# Nanobody substitutions against a Flavobacteriales glycosyltransferase family 2 protein

The target is a glycosyltransferase family 2 protein from Flavobacteriales.

Target sequence: MLSILIPVYNYAVSSLVEIVYKQALECNIPFEIICLDDASQFFLSENQKINQLKNTTYFILDKNIGRSAIRNLLARKAVYENLLFLDADTIPVTGNFISNCPRLY

Starting nanobody, numbered sequentially along the chain: QVQLVESGGGLVQAGGSLRLSCAASGFTFYRSIMGWYRQAPGKEREFVAAIQVITGTTYYADSVKGRFTISRDNAKNTVYLQMNSLKPEDTAVYYCAVIQPYRSSDPSSDNYWGQGTQVTVSS

Modelled complex:
């Protein structure tokens, strides 16, 4: 059971999340994807598309709290014991880390 | 060391076009957010346009939507700003920037900036 946690600041992550979502579905495990946006100026509309996916949430904070604080907040919001942090600028390639999901069981 | 070198500024009549270039080095270009800002005399520096290099996703200030187009050439590590239908209000120094994709509570002053290029739009 896996919580995928993505801190976001001024970065479009909708494509990353769609790829990660597809890979997580293929693992056939309970999962969630939580994106917290640290009060970005850019790409808000693009990132809102993420909320169309099941088990996935994109939420915009009302003010910037910084990288350390938002990672702690993401960890507190996670409902599963296995946490996977992804940087917003992660390059999604087929089979990278979600393909290792049997090791998470 | 991050280096940003702008070019393509100049004098143009209202309704005209200019294309700005920004050659970038000293950082991982393909993972970056590149942007253009401008500063008119006596005003604060204001956002114009941004591009996420890896995806080509763009964002524009309302004042330039439909007139300006930001683009990039990954082979040349270069970002462009095509400025069409120029108005006298577009007169400013235009700055290329690397927009930090994440920072703590610091303000936007942590961006890396070029030296700027002057754009003057005459009536």

All structures and binding outcomes here are computed predictions, not experimental measurements.

## CDR2 and the neighbouring loops

Trial 1 combines Q52V, T58Q and S105N. Binder Q52 rests against target Y11 and A12 and hydrogen-bonds to the A12 backbone; T58 grazes target F43, and S105 has no stable partner. Relative to the starting design, the combination is predicted to be strongly detrimental to binding. No reliable complex is modelled. Valine cannot make the glutamine's hydrogen bond, which may contribute, but the three effects cannot be separated.

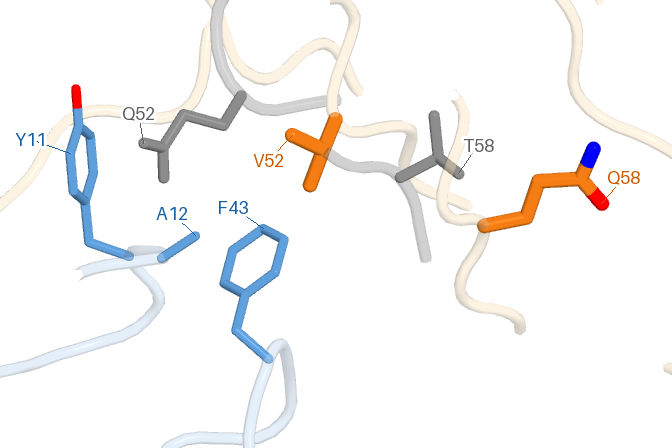
Q52V and T58Q near target Y11, A12 and F43, with old side chains gray, new ones orange and target residues blue. Only one of the repeated predictions is pictured each time, with dashes for its possible hydrogen bonds; only those that persist from model to model count as bonds in the text.

Trial 2 makes Y30S in CDR1, where the tyrosine lies against target I91. Predicted association is disfavored relative to the working design, still the starting sequence. Serine makes no lasting contact, while CDR3 gains contacts with target D87 and D89 and binder R103 leaves target Y9. The ring probably covers nonpolar surface that serine cannot reach.

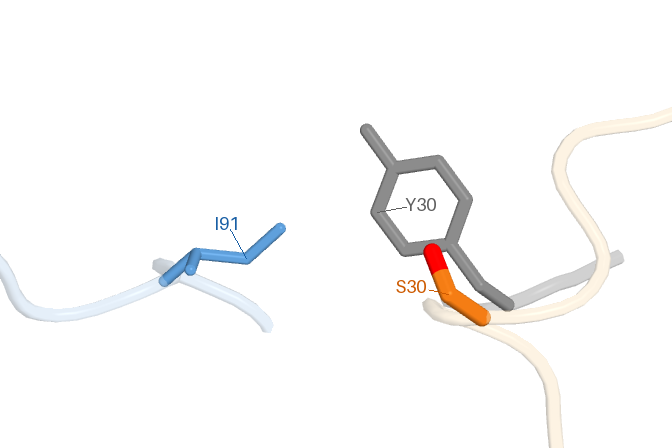
Y30S beside target I91.

Trial 3 introduces S104L in CDR3, where serine skims target N64, G66 and R67. The variant is predicted to perform worse than the working design. Leucine meets target R71 and F85 and its backbone bonds to target D87, while binder R103 loses target Y9. Accommodating the larger side chain may cost more than its contacts return.

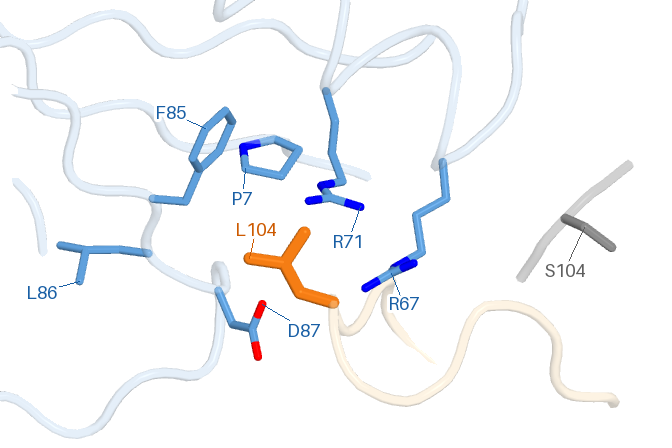
S104L near target R71, F85 and D87, with the old binder superposed on the new pose.

Trial 4 tests I54V, shortening a CDR2 residue that contacts target I91. Modelled binding holds about steady, and the substitution is not kept. Valine only brushes target Y11 and I91. Binder R103 trades target Y9 for a salt bridge to D89, S104 bonds to target D87, and Y102 loses target G66, so gains and losses may cancel.

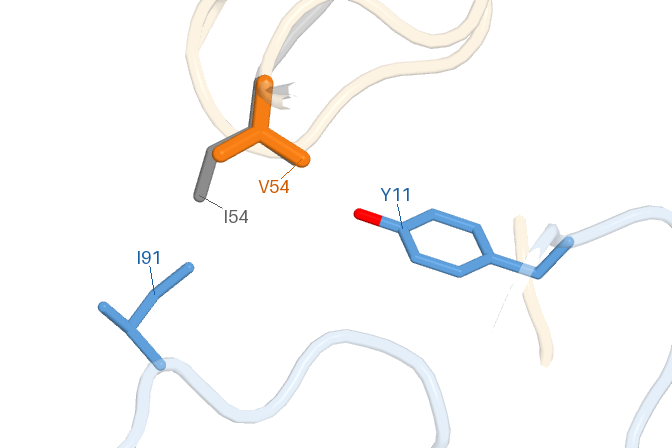
I54V with target Y11 and I91.

## Around target Y11, F42 and F43

Trial 5 combines I33F, A50V and R103K. In CDR1, I33 contacts target Y11 and F43; in CDR2, A50 contacts target F42; in CDR3, R103 contacts target Y9. The set greatly weakens predicted affinity. No dependable pose emerges, possibly because larger side chains crowd the target's aromatic rings, although no substitution is isolated.

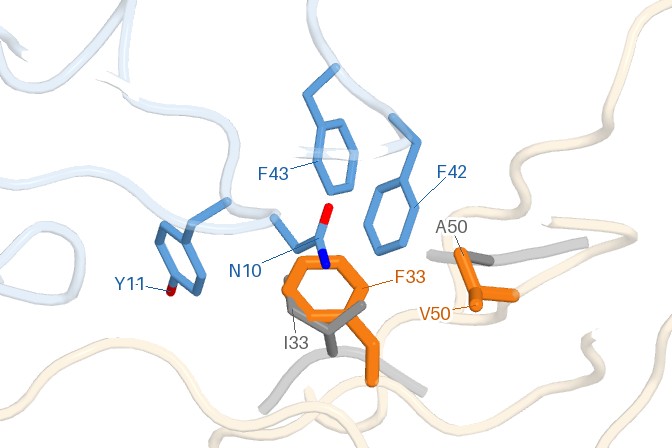
I33F and A50V near target Y11, F42 and F43.

Trial 6 makes R31L, R103P and S104A. Binder R31 touches target I91 and bonds through its backbone to target Y11, R103 lies against target Y9, and S104 makes only glancing contacts. Here, computed binding gets much worse. The binder cannot be placed with confidence, so contacts do not identify the cause.

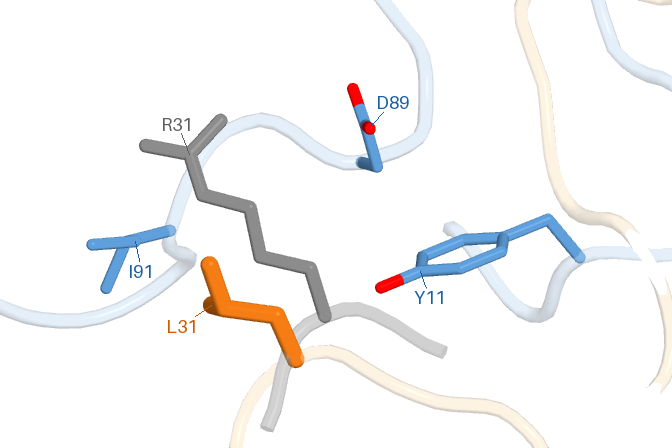
R31L near target Y11, D89 and I91.

Trial 7 tests I33V, trimming the side chain that contacts target Y11 and F43. The substitution is predicted to be beneficial for binding and enters the working design. Valine keeps both aromatic partners. Hydrogen bonds appear from binder R31 to the target D89 backbone, from Y102 to target N64, and from the R103 backbone to target R67, while R103 leaves target Y9. A slightly smaller hydrophobic residue may let the surrounding loops settle more favorably.

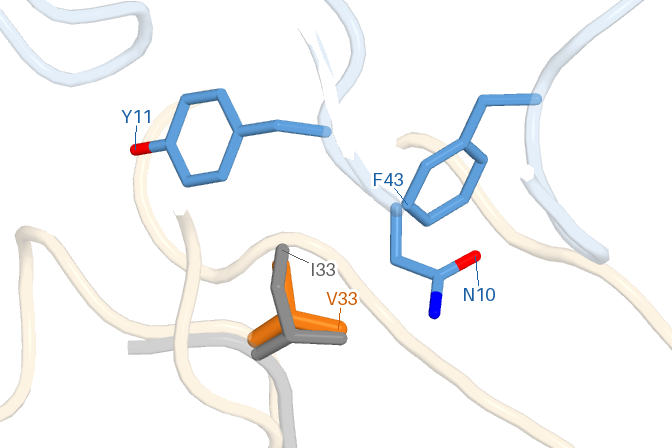
I33V with target N10, Y11 and F43.

Trial 8 makes T57S in CDR2, where threonine contacts target A12 and F43. Predicted association is on par with the working design, which stays unchanged. Serine keeps F43, loses A12 and hydrogen-bonds to target E46, plausibly an even exchange of packing for a polar contact.

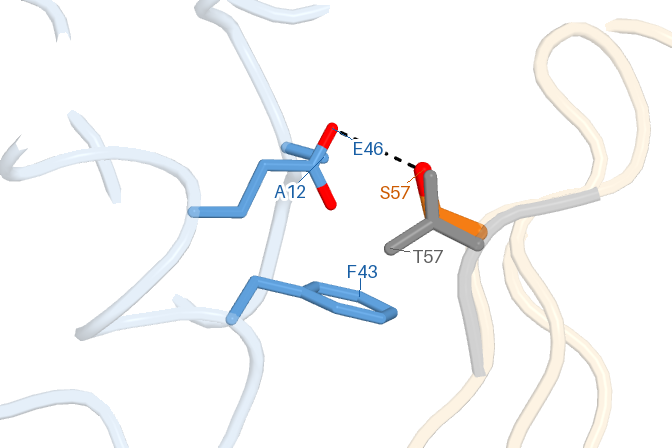
T57S with target A12, F43 and E46.

## CDR3, CDR1 and the region of target D89

Trial 9 combines V33W, Y102D and S104H. Binder V33 contacts target Y11 and F43. Y102 sits among target Y9, D38, G66, R67 and I70, hydrogen-bonding to D38 and N64, while S104 bonds to target D87. The variant is predicted to perform far worse than the working design, and no credible complex forms. Tryptophan may be too large, and aspartate may be repelled by target D38, but neither is tested alone.

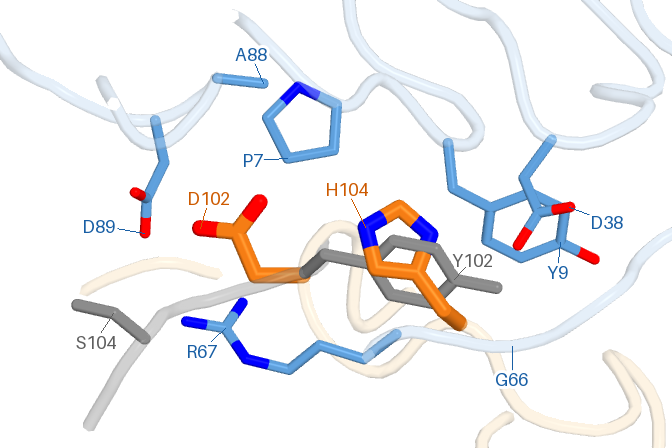
Y102D and S104H near target Y9, D38, R67 and D89.

Trial 10 brings together I54V, T57S and P101F. Binder I54 now only grazes target Y11 and I91, T57 contacts target A12 and F43, and P101 in CDR3 contacts target Y11 and D89. Modelled binding improves, and all three are carried forward. Phenylalanine keeps proline's partners and adds target N10, S57 bonds to target E46, and V54 remains peripheral. Binder Y102 exchanges its bond to target N64 for one to the R67 backbone. Because I54V and T57S were each neutral alone, the broader ring at 101 is a plausible contributor, though the gain may need the combination.

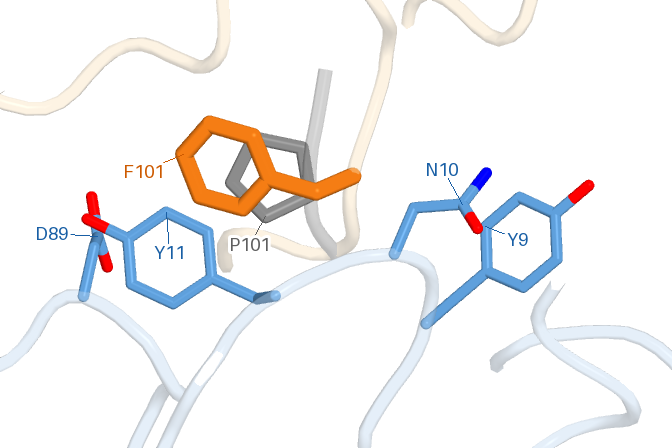
P101F with target Y9, N10, Y11 and D89.

Trial 11 makes R31I in CDR1, where arginine lies along target D89 and I91 and its backbone bonds to target Y11. The substitution weakens predicted affinity. Isoleucine retains the backbone bond and the D89 contact but loses I91. A long, positively charged side chain may suit the acidic neighbour better than a short, branched one.

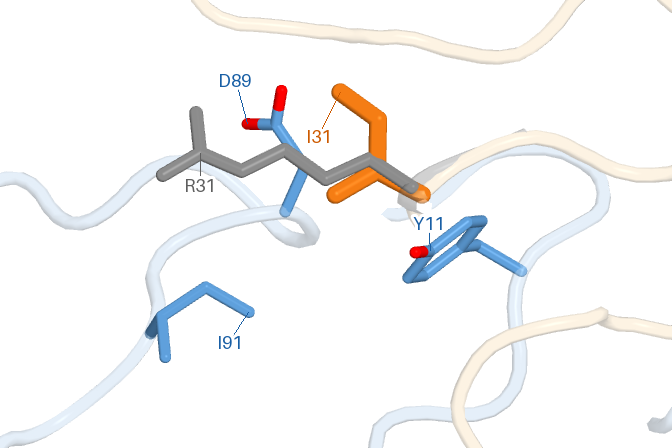
R31I with target Y11, D89 and I91.

Trial 12 tests R103K, at a CDR3 arginine that only skims target R67, D87 and D89. With this substitution, computed binding gets worse. Lysine finds no stable partner, and binder R31 loses target D89. The charge is unchanged, and these small contact differences do not clearly explain the result.

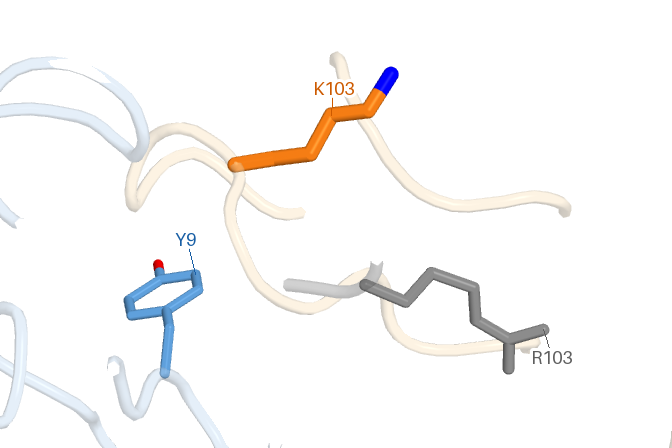
R103K near target Y9, with the old binder superposed on the new pose.

Trial 13 combines Y30Q, Q52G and Y102W. Binder Y30 contacts target I91; Q52 contacts target Y11, A12 and F43 and bonds to the A12 backbone; Y102 lies among target P7, V8, Y9, D38 and R67, bonding to the last two. The set is predicted to be severely detrimental to binding. No trustworthy pose remains, perhaps because contacts in all three loops are disturbed at once.

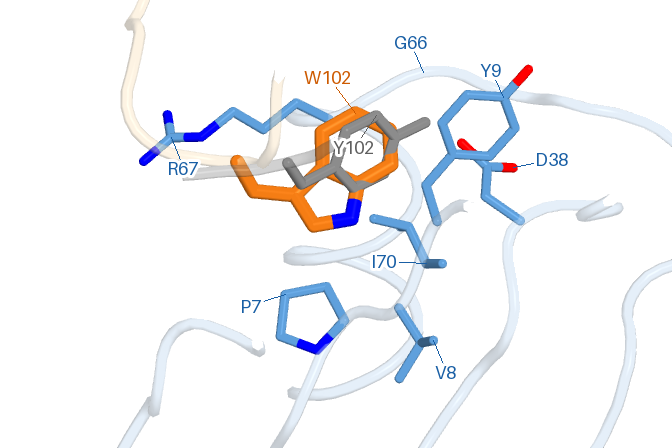
Y102W among target P7, V8, Y9, D38 and R67.

Trial 14 makes V54L, F101Q and R103A. Binder V54 grazes target Y11, F101 contacts target N10, Y11 and D89, and R103 brushes target R67, D87 and D89. Predicted association is comparable to that of the working design, which is retained. Leucine reaches target I91, glutamine keeps only target Y11, and alanine skims target D89. The binder Q100 backbone also bonds to target N10, so new contacts may offset those lost with the ring.

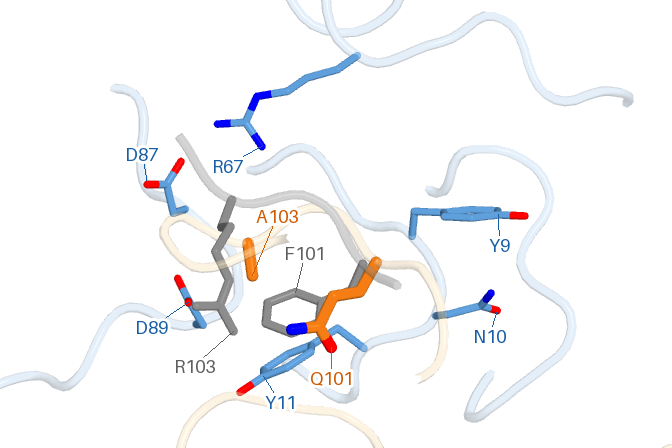
F101Q and R103A near target N10, Y11, R67 and D89.

## Around target Y9, D38 and E46

Trial 15 combines Q100R, R103G and P107V, all in CDR3. Q100 lightly touches target Y9 and N10, R103 lies loosely by target R67, D87 and D89, and P107 has no lasting contact. The variant is predicted to perform better and becomes the working design. R100 rests against target Y9, the G103 backbone bonds to target R67, and V107 still lacks a partner. Binder Y102 gains a backbone-to-backbone bond with target Y9, and the S105 backbone bonds to target D89. Removing a proline and adding a glycine may free the loop to fit more closely, but the credit belongs to the set.

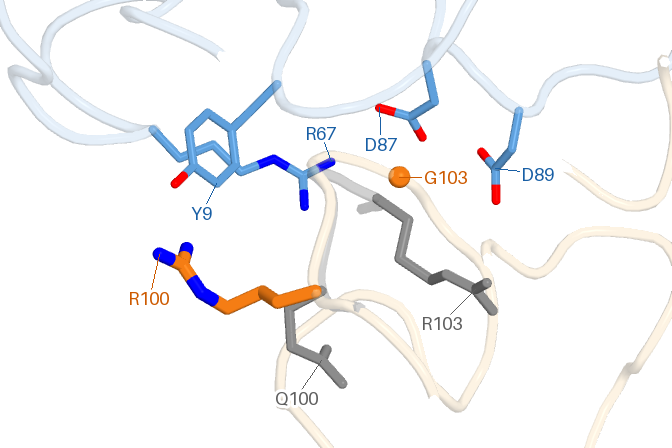
R103G and Q100R with target Y9, R67, D87 and D89.

Trial 16 makes Y59M, Y102I and S104R. Y59 in CDR2 contacts target F42 and F43. Binder Y102 sits among target P7, Y9, D38 and R67, hydrogen-bonding to all but P7, while S104 touches target D87 and bonds to D89. Modelled binding deteriorates. Methionine keeps both phenylalanines, but isoleucine lies instead against target Y11 and D89, and arginine finds no steady partner. The lost CDR3 hydrogen bonds are a plausible cause, though this trial does not isolate them.

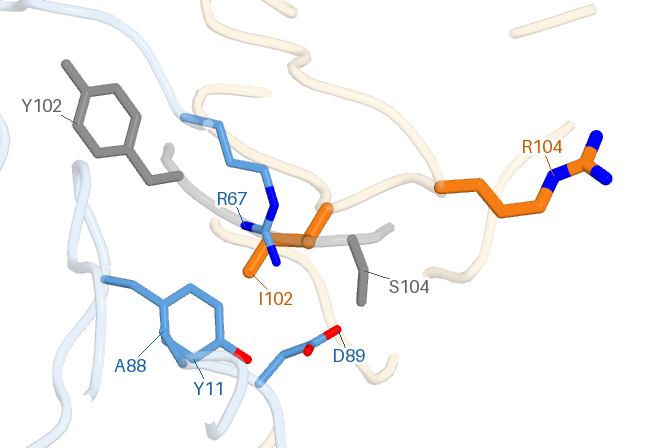
Y102I and S104R near target Y11, R67 and D89, with the old binder superposed on the new pose.

Trial 17 tests Y102F, removing only the hydroxyl of the tyrosine held among target P7, Y9, D38 and R67. The substitution sharply weakens predicted affinity. The pose shifts: F102 moves to target Y11 and D89, binder F101 loses target N10 and Y11, and A50 loses target F42. The hydroxyl's bonds to target D38 and the R67 backbone probably hold the ring in place, and the loop with it.

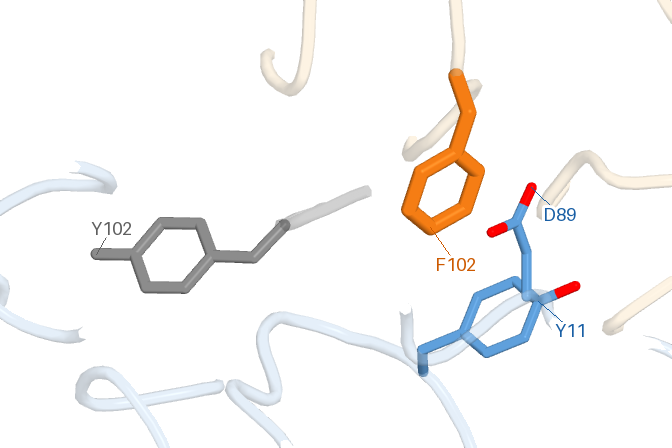
Y102F near target Y11 and D89, with the old binder superposed on the new pose.

Trial 18 combines V54E, S57K and R100T. Binder V54 grazes target Y11 and I91, S57 contacts target F43 and bonds to E46, and R100 lies against target Y9. For this set, computed binding gets much worse. Lysine forms a salt bridge with E46 but leaves F43, while glutamate and threonine make only glancing contacts. Binder A50 and Q52 lose target F42 and F43, respectively, suggesting that the new charge pair does not compensate for poorer packing on the aromatic patch.

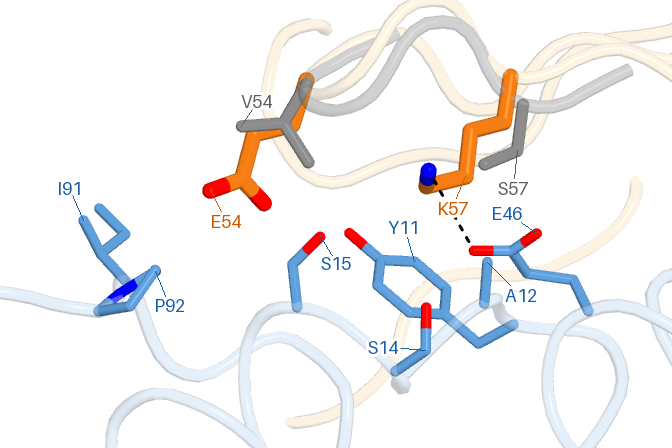
S57K and V54E near target Y11, A12, E46 and I91.

Trial 19 makes R31V, R100Y and F101D. The binder R31 backbone bonds to target Y11, R100 contacts target Y9, and F101 contacts target N10, Y11 and D89. Relative to the working design, the set is predicted to be detrimental to binding. Valine keeps the backbone bond and touches target I91, tyrosine keeps Y9, and aspartate loses D89. Binder S104 and S105 lose contacts with target D87 and D89, respectively. Repulsion between the new aspartate and this acidic loop is possible but not isolated.

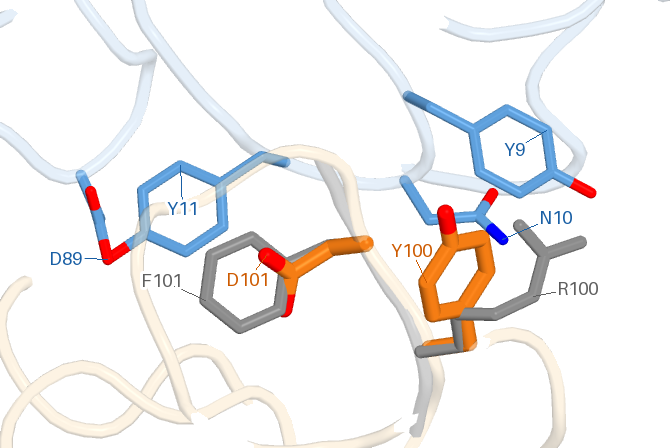
F101D and R100Y with target Y9, N10, Y11 and D89.

## The whole interface

The best design is that of trial 15, carrying I33V, I54V, T57S, Q100R, P101F, R103G and P107V. It is predicted to bind far better than the starting nanobody, with a confidently modelled interface.

Final sequence: QVQLVESGGGLVQAGGSLRLSCAASGFTFYRSVMGWYRQAPGKEREFVAAIQVVTGSTYYADSVKGRFTISRDNAKNTVYLQMNSLKPEDTAVYYCAVIRFYGSSDVSSDNYWGQGTQVTVSS

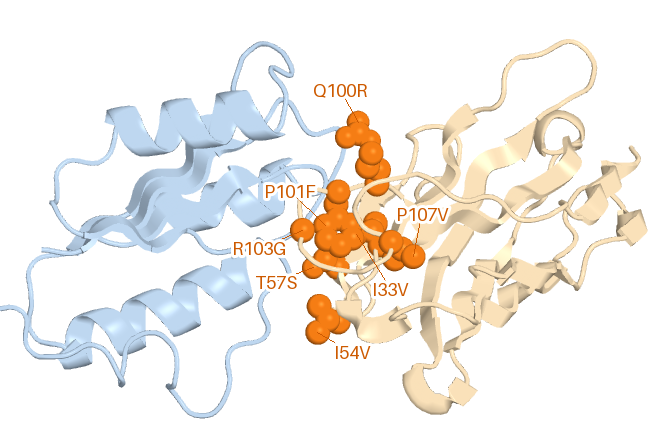
The final complex, with the target pale blue, the binder pale orange and side chains that differ from the start as orange spheres.

The predictions most clearly favor tyrosine at binder position 102, with its ring among target P7, Y9, D38 and R67 and its hydroxyl available for hydrogen bonding. Even phenylalanine is a poor replacement. Around it, they favor R100 against target Y9, F101 against target N10, Y11 and D89, and small residues at 103 to 105 whose backbones reach target R67 and D89. Support for R100, F101 and G103 comes only from combined substitutions.

Target Y11, F42 and F43 are best covered in these models by a compact hydrophobic residue at binder position 33, together with binder F47, A50, Y59 and I99, while Q52 bonds to the target A12 backbone. In CDR1, the predictions favor keeping aromatic Y30 against target I91 and the long, basic R31. Binder positions 54 and 57 tolerate conservative changes.

The predictions argue against removing the hydroxyl at 102, shrinking Y30 to serine or placing a bulky residue at 104. Less directly, they disfavor large rings at 33, replacement of Q52, new charges at 54 and 57, and an acidic residue at 101 or 102.